Interviewer: The target is the protein kinase domain of Rio2, a RIO-type serine/threonine-protein kinase from Archaeoglobus fulgidus.

Target sequence: DAIGKLMGEGKESAVFNCYSEKFGECVVKFHKVGHTSFKKVKEKRDYGDLHFSVLAIRSARNEFRALQKLQGLAVPKVYAWEGNAVLMELIDAKELYRVRVENPDEVLDMILEEVAKFYHRGIVHGDLSQYNVLVSEEGIWIIDFPQSVEVGEEGWREILERDVRNIITYFSRTYRTEKDINSAIDRILQE

Starting minibinder: SDEEIKKRILEKREQYREAMRKYIESGGTDAEAFDEAYDYFLEGFALYRQITPLSDFKKMVREFEQLFRDAVEELINQ

Predicted complex (target, then binder):
Amino acid sequence: DAIGKLMGEGKESAVFNCYSEKFGECVVKFHKVGHTSFKKVKEKRDYGDLHFSVLAIRSARNEFRALQKLQGLAVPKVYAWEGNAVLMELIDAKELYRVRVENPDEVLDMILEEVAKFYHRGIVHGDLSQYNVLVSEEGIWIIDFPQSVEVGEEGWREILERDVRNIITYFSRTYRTEKDINSAIDRILQE
Amino acid sequence: SDEEIKKRILEKREQYREAMRKYIESGGTDAEAFDEAYDYFLEGFALYRQITPLSDFKKMVREFEQLFRDAVEELINQ
Repeated sequence: DAIGKLMGEGKESAVFNCYSEKFGECVVKFHKVGHTSFKKVKEKRDYGDLHFSVLAIRSARNEFRALQKLQGLAVPKVYAWEGNAVLMELIDAKELYRVRVENPDEVLDMILEEVAKFYHRGIVHGDLSQYNVLVSEEGIWIIDFPQSVEVGEEGWREILERDVRNIITYFSRTYRTEKDINSAIDRILQE
Repeated sequence: SDEEIKKRILEKREQYREAMRKYIESGGTDAEAFDEAYDYFLEGFALYRQITPLSDFKKMVREFEQLFRDAVEELINQ
């Protein structure tokens, strides 16, 4: 089975550790669609593509293109995309929810600063949570971009607000931080 | 050995085919068969990457996925 340093444990993808002479240690991420995404299969020939459907390809493409726009920020380096698969950097770090950070206010501020940087590059993550942030002694990384949207697309503002609320709420519940959600959103949207 | 791994990949391909047969026979309603099939595909990839270099990622993905698409196409065309 797929093993190694998982970047995410979502039911919408599977991640494999691999080695490339060109890129070193990296991961291959296969994007999935669930059975319910195919409400009605119309023709017998349609069964052949279900796991490799346009929806899975769109998911992989969306993540690949978002990561390309965010290169240099606290995200994995992204190397290639084909079909429902994306090749990217292996990040040697642990999911935020699995660790007890010693400096939660600082870590929260680092995450919100990255969200602001994404915004200024026209990207909203779309699924920000303690499951999609990796932490180590060296810093943080934000991963798992198949749900990302571009600033200006329908509903982008509400999606950004949800991202910020989700992560602030996690820190408030877990560490009793006192960051104000509306103030954080206002600061991110400031030019 | 590479030959042994290739044989195991083909076994996963057959397991994938069988799970997809169940799914198709259910009229596209057997969610467990659908998920089981995808797990066999992923298990196949775990084996495939042991014998296939990443020097050509796009080709690797295309060829591996086609192997499993072909299994379902064979089933459909019986």

Designer: All structures here are computer models, and the effects on binding are predicted from them, not measured.

Interviewer: What happens with Y38→E + K58→E + R69→P in the binder?

Designer: Y38 hydrogen-bonds to the target's N84 and H31 backbone, K58 touches target E82, and R69 forms a salt bridge with target D49. The mutant ranks far lower and has no reliable docked position. Lost bonds, repulsion from E82 and a proline within helix 3 could all contribute.

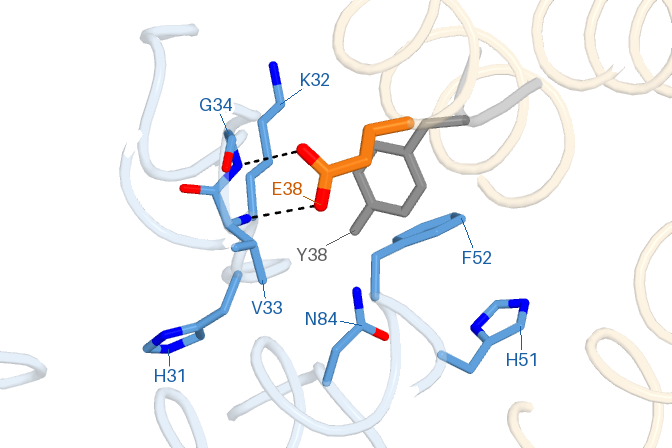
Binder Y38→E, with the old side chain gray, the new one orange, and target residues including H31, K32, H51 and N84 blue. Here and below, any dashes link polar atoms that lie close in one sampled model; the discussion ignores those that don't recur across predictions.

Interviewer: How about Y16→V + F41→W + V72→Y?

Designer: Y16 hydrogen-bonds to target H51, F41 rests against target F30 and F52, and V72 meets target Y47 and G48. This combination ranks lower. The binder shifts: V16 makes no consistent contact, W41 only grazes the target, and Y72 moves onto H51 and F52. The larger rings may not fit the original arrangement, though the lost hydrogen bond could matter too.

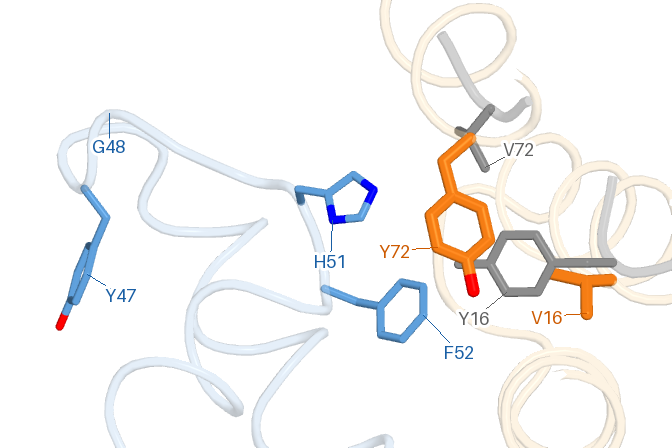
Binder V72→Y and Y16→V, with target Y47, G48, H51 and F52.

Interviewer: And F34→S + A46→V + K58→Y?

Designer: F34, on helix 2, nestles among target G34, H35, F38, L50 and H51, while A46 touches target F16 and K58 target E82. The mutant ranks much lower, and its placement is uncertain. Serine probably cannot fill the space the ring leaves, but its effect is not isolated.

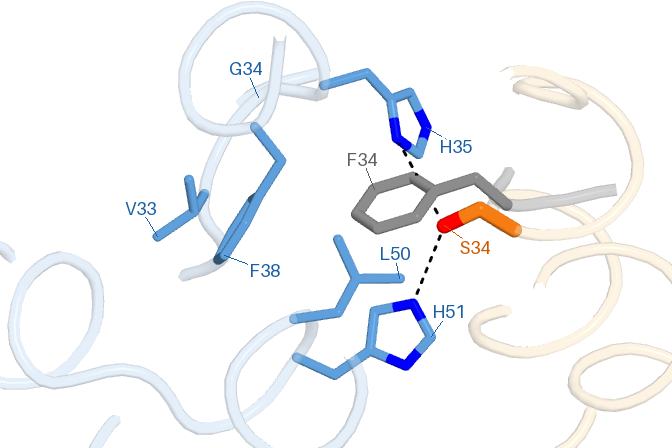
Binder F34→S, with target G34, H35, F38, L50 and H51.

Interviewer: What does F45→L + R49→L + E65→F do?

Designer: F45 covers target F16, V28 and F30. R49 touches F16 and bonds to the target's N17 backbone, and E65 lies against target F52. The ranking hardly moves, so the starting sequence remains the working design. On the target, L45 keeps only F16, L49 meets G4 and F16, and F65 reaches F30 and F52. Gains and losses in packing may cancel.

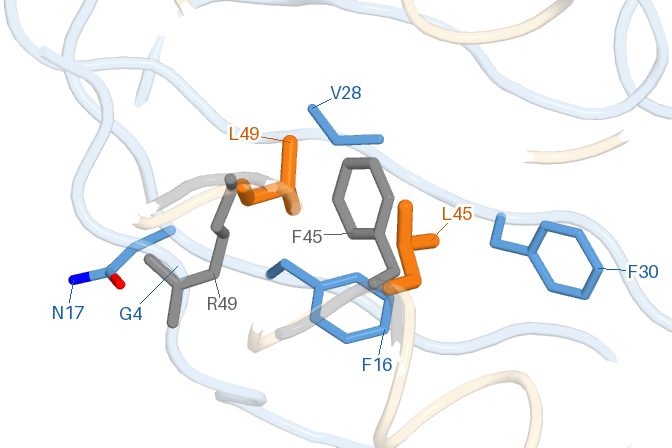
Binder R49→L and F45→L, with target G4, F16, N17, V28 and F30.

Interviewer: What about Y38→H + V61→K + F68→L?

Designer: Besides its hydrogen bonds, Y38 leans on target K32 and H51. V61 sits against target E82 and A85, and F68 just brushes target F52. This one ranks far lower, with no dependable model of the complex. A long, charged lysine may suit the valine's site poorly, but any of these substitutions could be responsible.

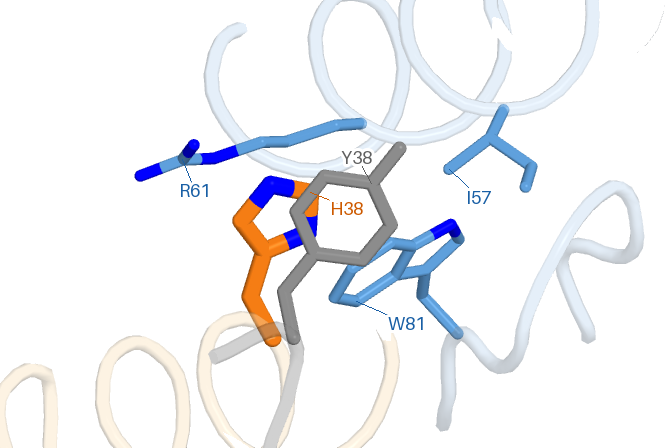
Binder Y38→H, with the old binder overlaid on the new pose and target I57, R61 and W81 drawn.

Interviewer: How does A46→G + R49→L + E65→F fare?

Designer: A46 and R49 both touch target F16, R49 also bonds to target N17, and E65 touches target F52. The mutant ranks slightly higher and becomes the working design. G46 scarcely reaches F16, L49 covers F16 and target V28, and F65 meets target F30 and N84. Leucine plausibly suits these nonpolar strand residues. L49 and F65 brought no gain alongside F45→L, so keeping F45 or adding G46 may make the difference.

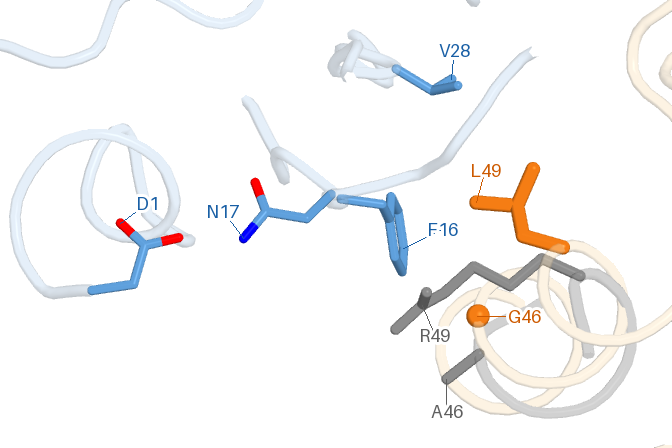
Binder R49→L and A46→G, with target D1, F16, N17 and V28.

Interviewer: From there, what about L49→E + R62→E + F65→D?

Designer: L49 and F65 make the largely nonpolar contacts just described, and R62 forms a salt bridge with target E82. The result ranks far lower, without a trustworthy pose. Carboxylates are costly to bury against nonpolar side chains, and E62 would probably repel E82, though these effects cannot be separated here.

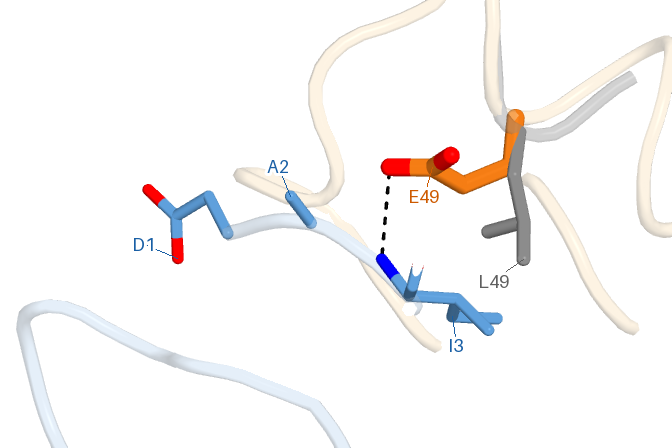
Binder L49→E, with the old binder overlaid on the new pose and target D1, A2 and I3 drawn.

Interviewer: And L54→V alone?

Designer: L54, in the loop between helices 2 and 3, touches target C18 and S20. The mutant ranks about the same, so leucine stays. Valine keeps those neighbours, adds target Y19 and L87, and bonds through its backbone to S20, while binder L49 loses target V28. The loop seems to accept either aliphatic residue, and extra contacts need not mean a better design.

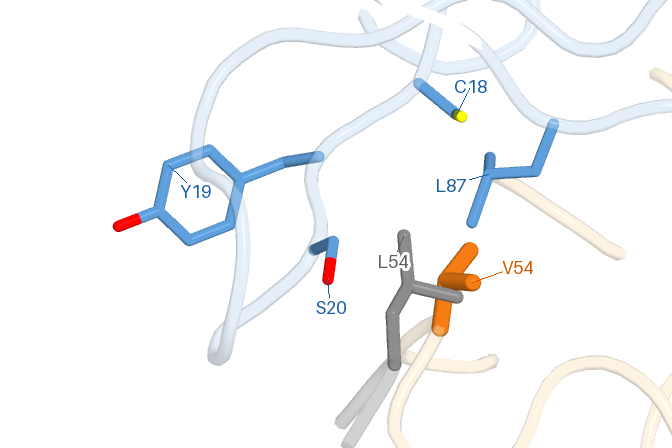
Binder L54→V, with target C18, Y19, S20 and L87.

Interviewer: What does Y38→V do?

Designer: In the working design, Y38 on helix 2 rests against target K32. With valine, the design ranks lower. V38 touches target F52 instead, and binder L49 and L54 lose target V28 and S20, respectively. A short, branched side chain may lack the reach for K32, and valine is also a poor helix former.

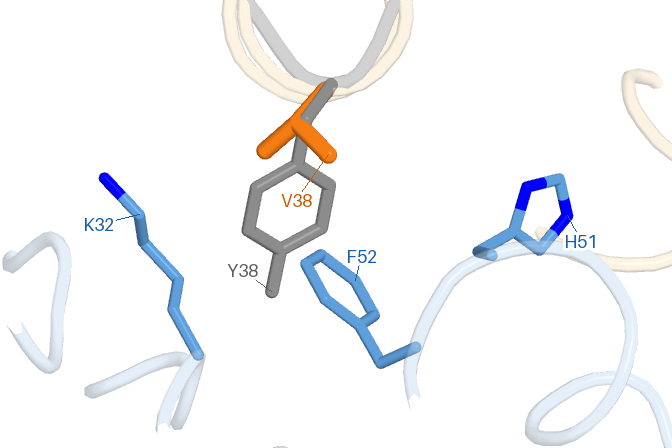
Binder Y38→V, with the old binder overlaid on the new pose and target K32, H51 and F52 drawn.

Interviewer: How about F57→A?

Designer: F57, on helix 3, sits among target V28, A80, W81, E82, A85 and L87. This single substitution ranks far lower and leaves the binder with no convincing placement. A methyl group cannot cover that mostly hydrophobic patch as a phenyl ring does, which suggests F57 is an anchor.

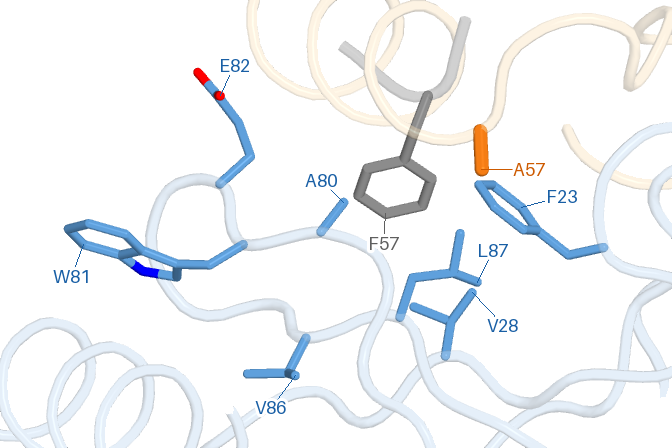
Binder F57→A, with target residues including V28, A80, W81, E82 and L87.

Interviewer: And Y38→I?

Designer: This again replaces the tyrosine lying against target K32. It ranks lower. I38 touches target H51 instead, and binder F65 and R69 pick up target G48 and Y47, respectively. Isoleucine is larger than valine but similarly branched and nonpolar, apparently a poor match beside this target loop.

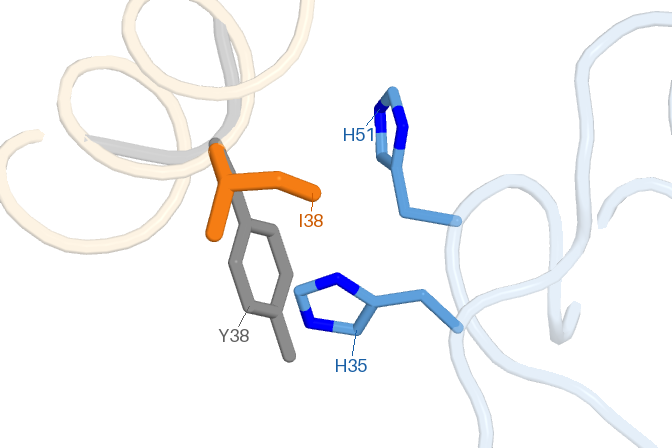
Binder Y38→I, with the old binder overlaid on the new pose and target H35 and H51 drawn.

Interviewer: What about Y38→Q?

Designer: The starting point is the same tyrosine contact with target K32. Glutamine ranks higher and is carried into the working design. Q38 keeps K32, touches target F52 and hydrogen-bonds to the backbone of target V33, which binder F34 now also contacts. Its flexible stem probably preserves the packing while its amide satisfies a polar backbone group, something valine and isoleucine side chains cannot do.

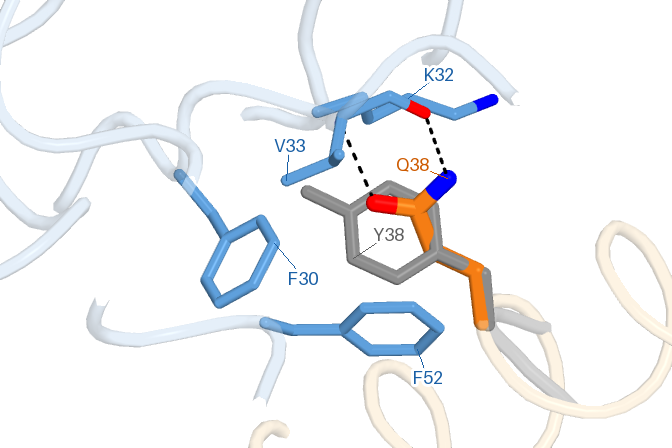
Binder Y38→Q, with the old binder overlaid on the new pose and target F30, K32, V33 and F52 drawn.

Interviewer: How does R69→Q fare?

Designer: R69, on helix 3, now touches target H51 and bonds to it through its own backbone. The ranking is essentially unchanged, and arginine stays. Q69 only skims target G48, D49 and F52, while binder Y23 gains a hydrogen bond to H51. Either the arginine contributes little, or rearrangements elsewhere compensate.

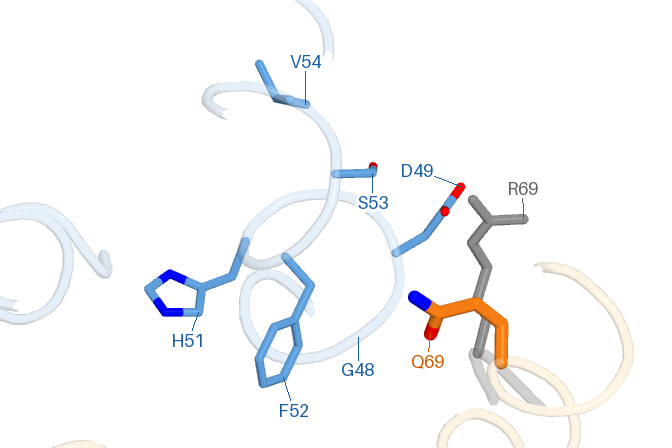
Binder R69→Q, with target residues including G48, D49, H51 and F52.

Interviewer: What happens with F65→E?

Designer: F65 lies against target F30, S53 and N84. Restoring the original glutamate ranks slightly higher, and this becomes the working design. E65 touches target F52, and binder F41 loses target H51. These contacts do not readily explain the gain. It does suggest that phenylalanine was a passenger when it arrived with G46 and L49.

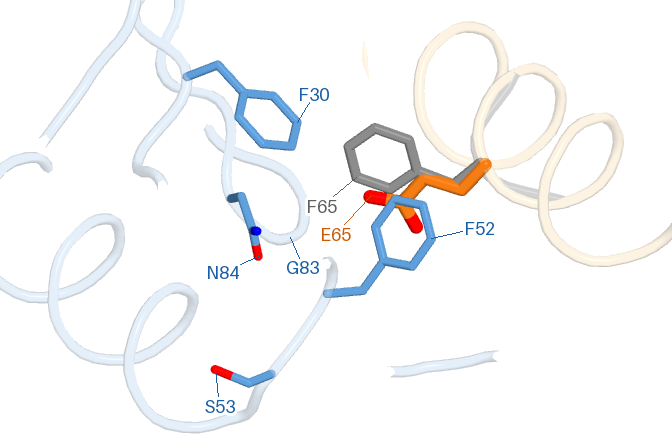
Binder F65→E, with target F30, F52, S53, G83 and N84.

Interviewer: And G46→K + F57→N + E65→D?

Designer: G46 lightly brushes target G4 and F16, F57 fills the patch around target V28 and L87, and E65 meets target F52. The mutant ranks much lower, and no pose is reliable. Given the alanine result, losing the F57 ring could be enough, although the other substitutions may add to the damage.

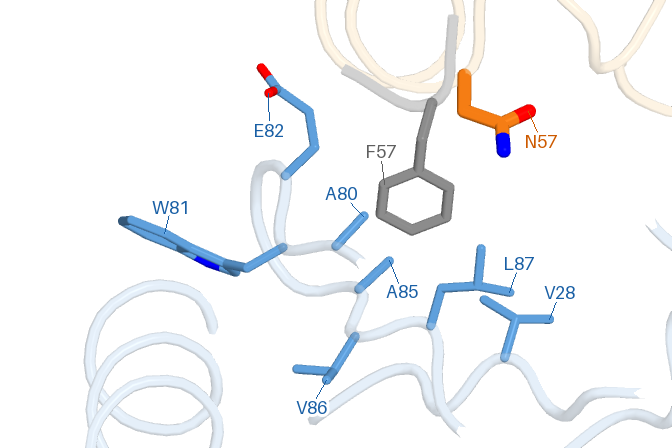
Binder F57→N, with target residues including V28, W81, A85 and L87.

Interviewer: What does Q38→N do?

Designer: Q38 currently touches target K32 and H51 and bonds to the target's V33 backbone. Asparagine ranks lower, so glutamine stays. N38 bonds to target E9 instead, and binder F34 loses V33 and H51. One methylene shorter, the side chain probably cannot bring its amide to the same backbone partner.

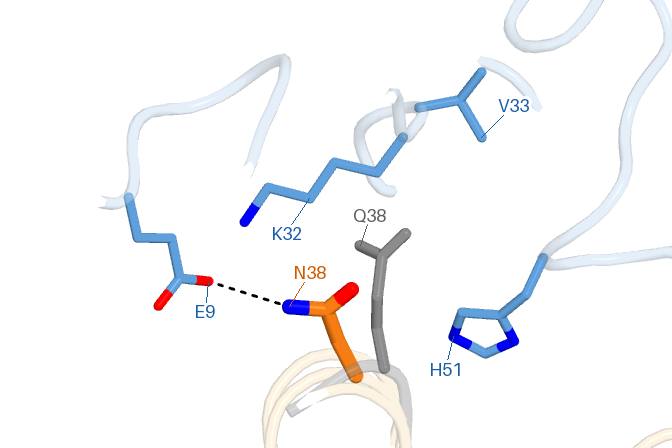
Binder Q38→N, with target E9, K32, V33 and H51.

Interviewer: How about F41→Y?

Designer: F41, on helix 2, sits against target F30 and F52. The mutant ranks roughly level with the working design and is not kept. Y41 retains both contacts and adds target H51, while binder Y16 loses its hydrogen bond to H51 and binder F34 its packing there. The shared ring seems to do the work, with no net benefit from the hydroxyl.

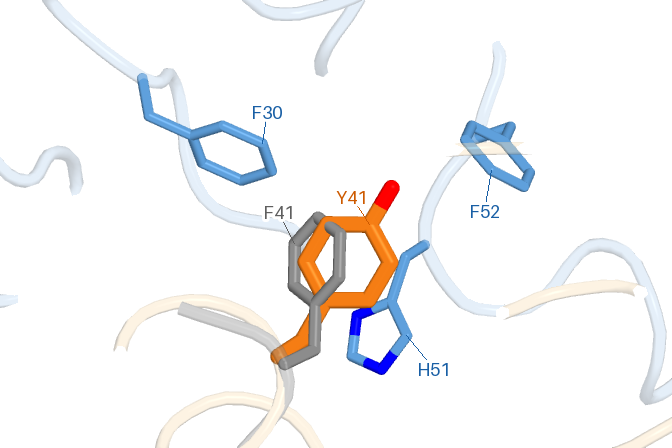
Binder F41→Y, with target F30, H51 and F52.

Interviewer: Which design comes out best overall?

Designer: The one carrying Y38→Q + A46→G + R49→L. It ranks far higher than the start, and its interface is predicted with confidence.

Final sequence: SDEEIKKRILEKREQYREAMRKYIESGGTDAEAFDEAQDYFLEGFGLYLQITPLSDFKKMVREFEQLFRDAVEELINQ

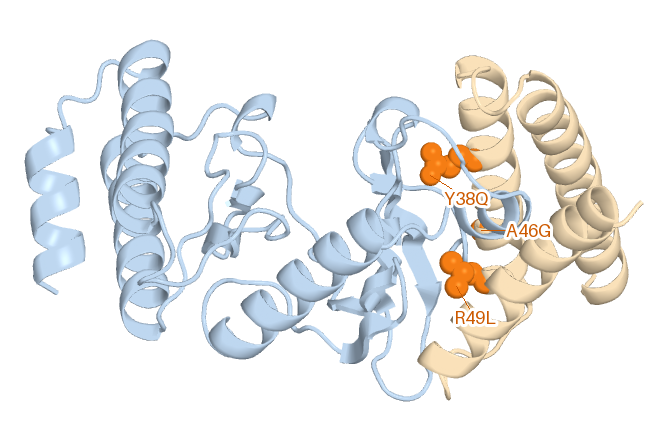
The final complex, with the target pale blue, the binder pale orange, and Y38→Q + A46→G + R49→L marked by orange spheres.

Interviewer: So what does this target want from a binder?

Designer: The predictions favor hydrophobic coverage of the target's strands. Binder F57 is the clearest anchor, on the patch around target V28, W81 and L87. Binder F41, L42, F45 and L49 extend that coverage across target F16, V28 and F30, though the contribution of L49 is never isolated.

Along the target's loops, they favor a mix of rings and well-placed polar groups. Binder F34 sits among target H35, F38, L50 and H51, while binder Y16 and Y23 hydrogen-bond to those histidines; the evidence for these comes only from contacts or combined substitutions. At binder position 38, glutamine is the best residue tried, apparently for its reach to the target's V33 backbone. Binder K58 and R62 supply positive charge opposite target E82. There is some latitude at binder positions 41, 54 and 69, and glutamate is slightly preferred to phenylalanine at 65.

The predictions argue against removing the ring at binder position 57 or putting valine, isoleucine or asparagine at 38. More tentatively, since the substitutions come in groups, they disfavor a small residue at 34, acidic residues facing target E82 or the hydrophobic strands, and proline within helix 3.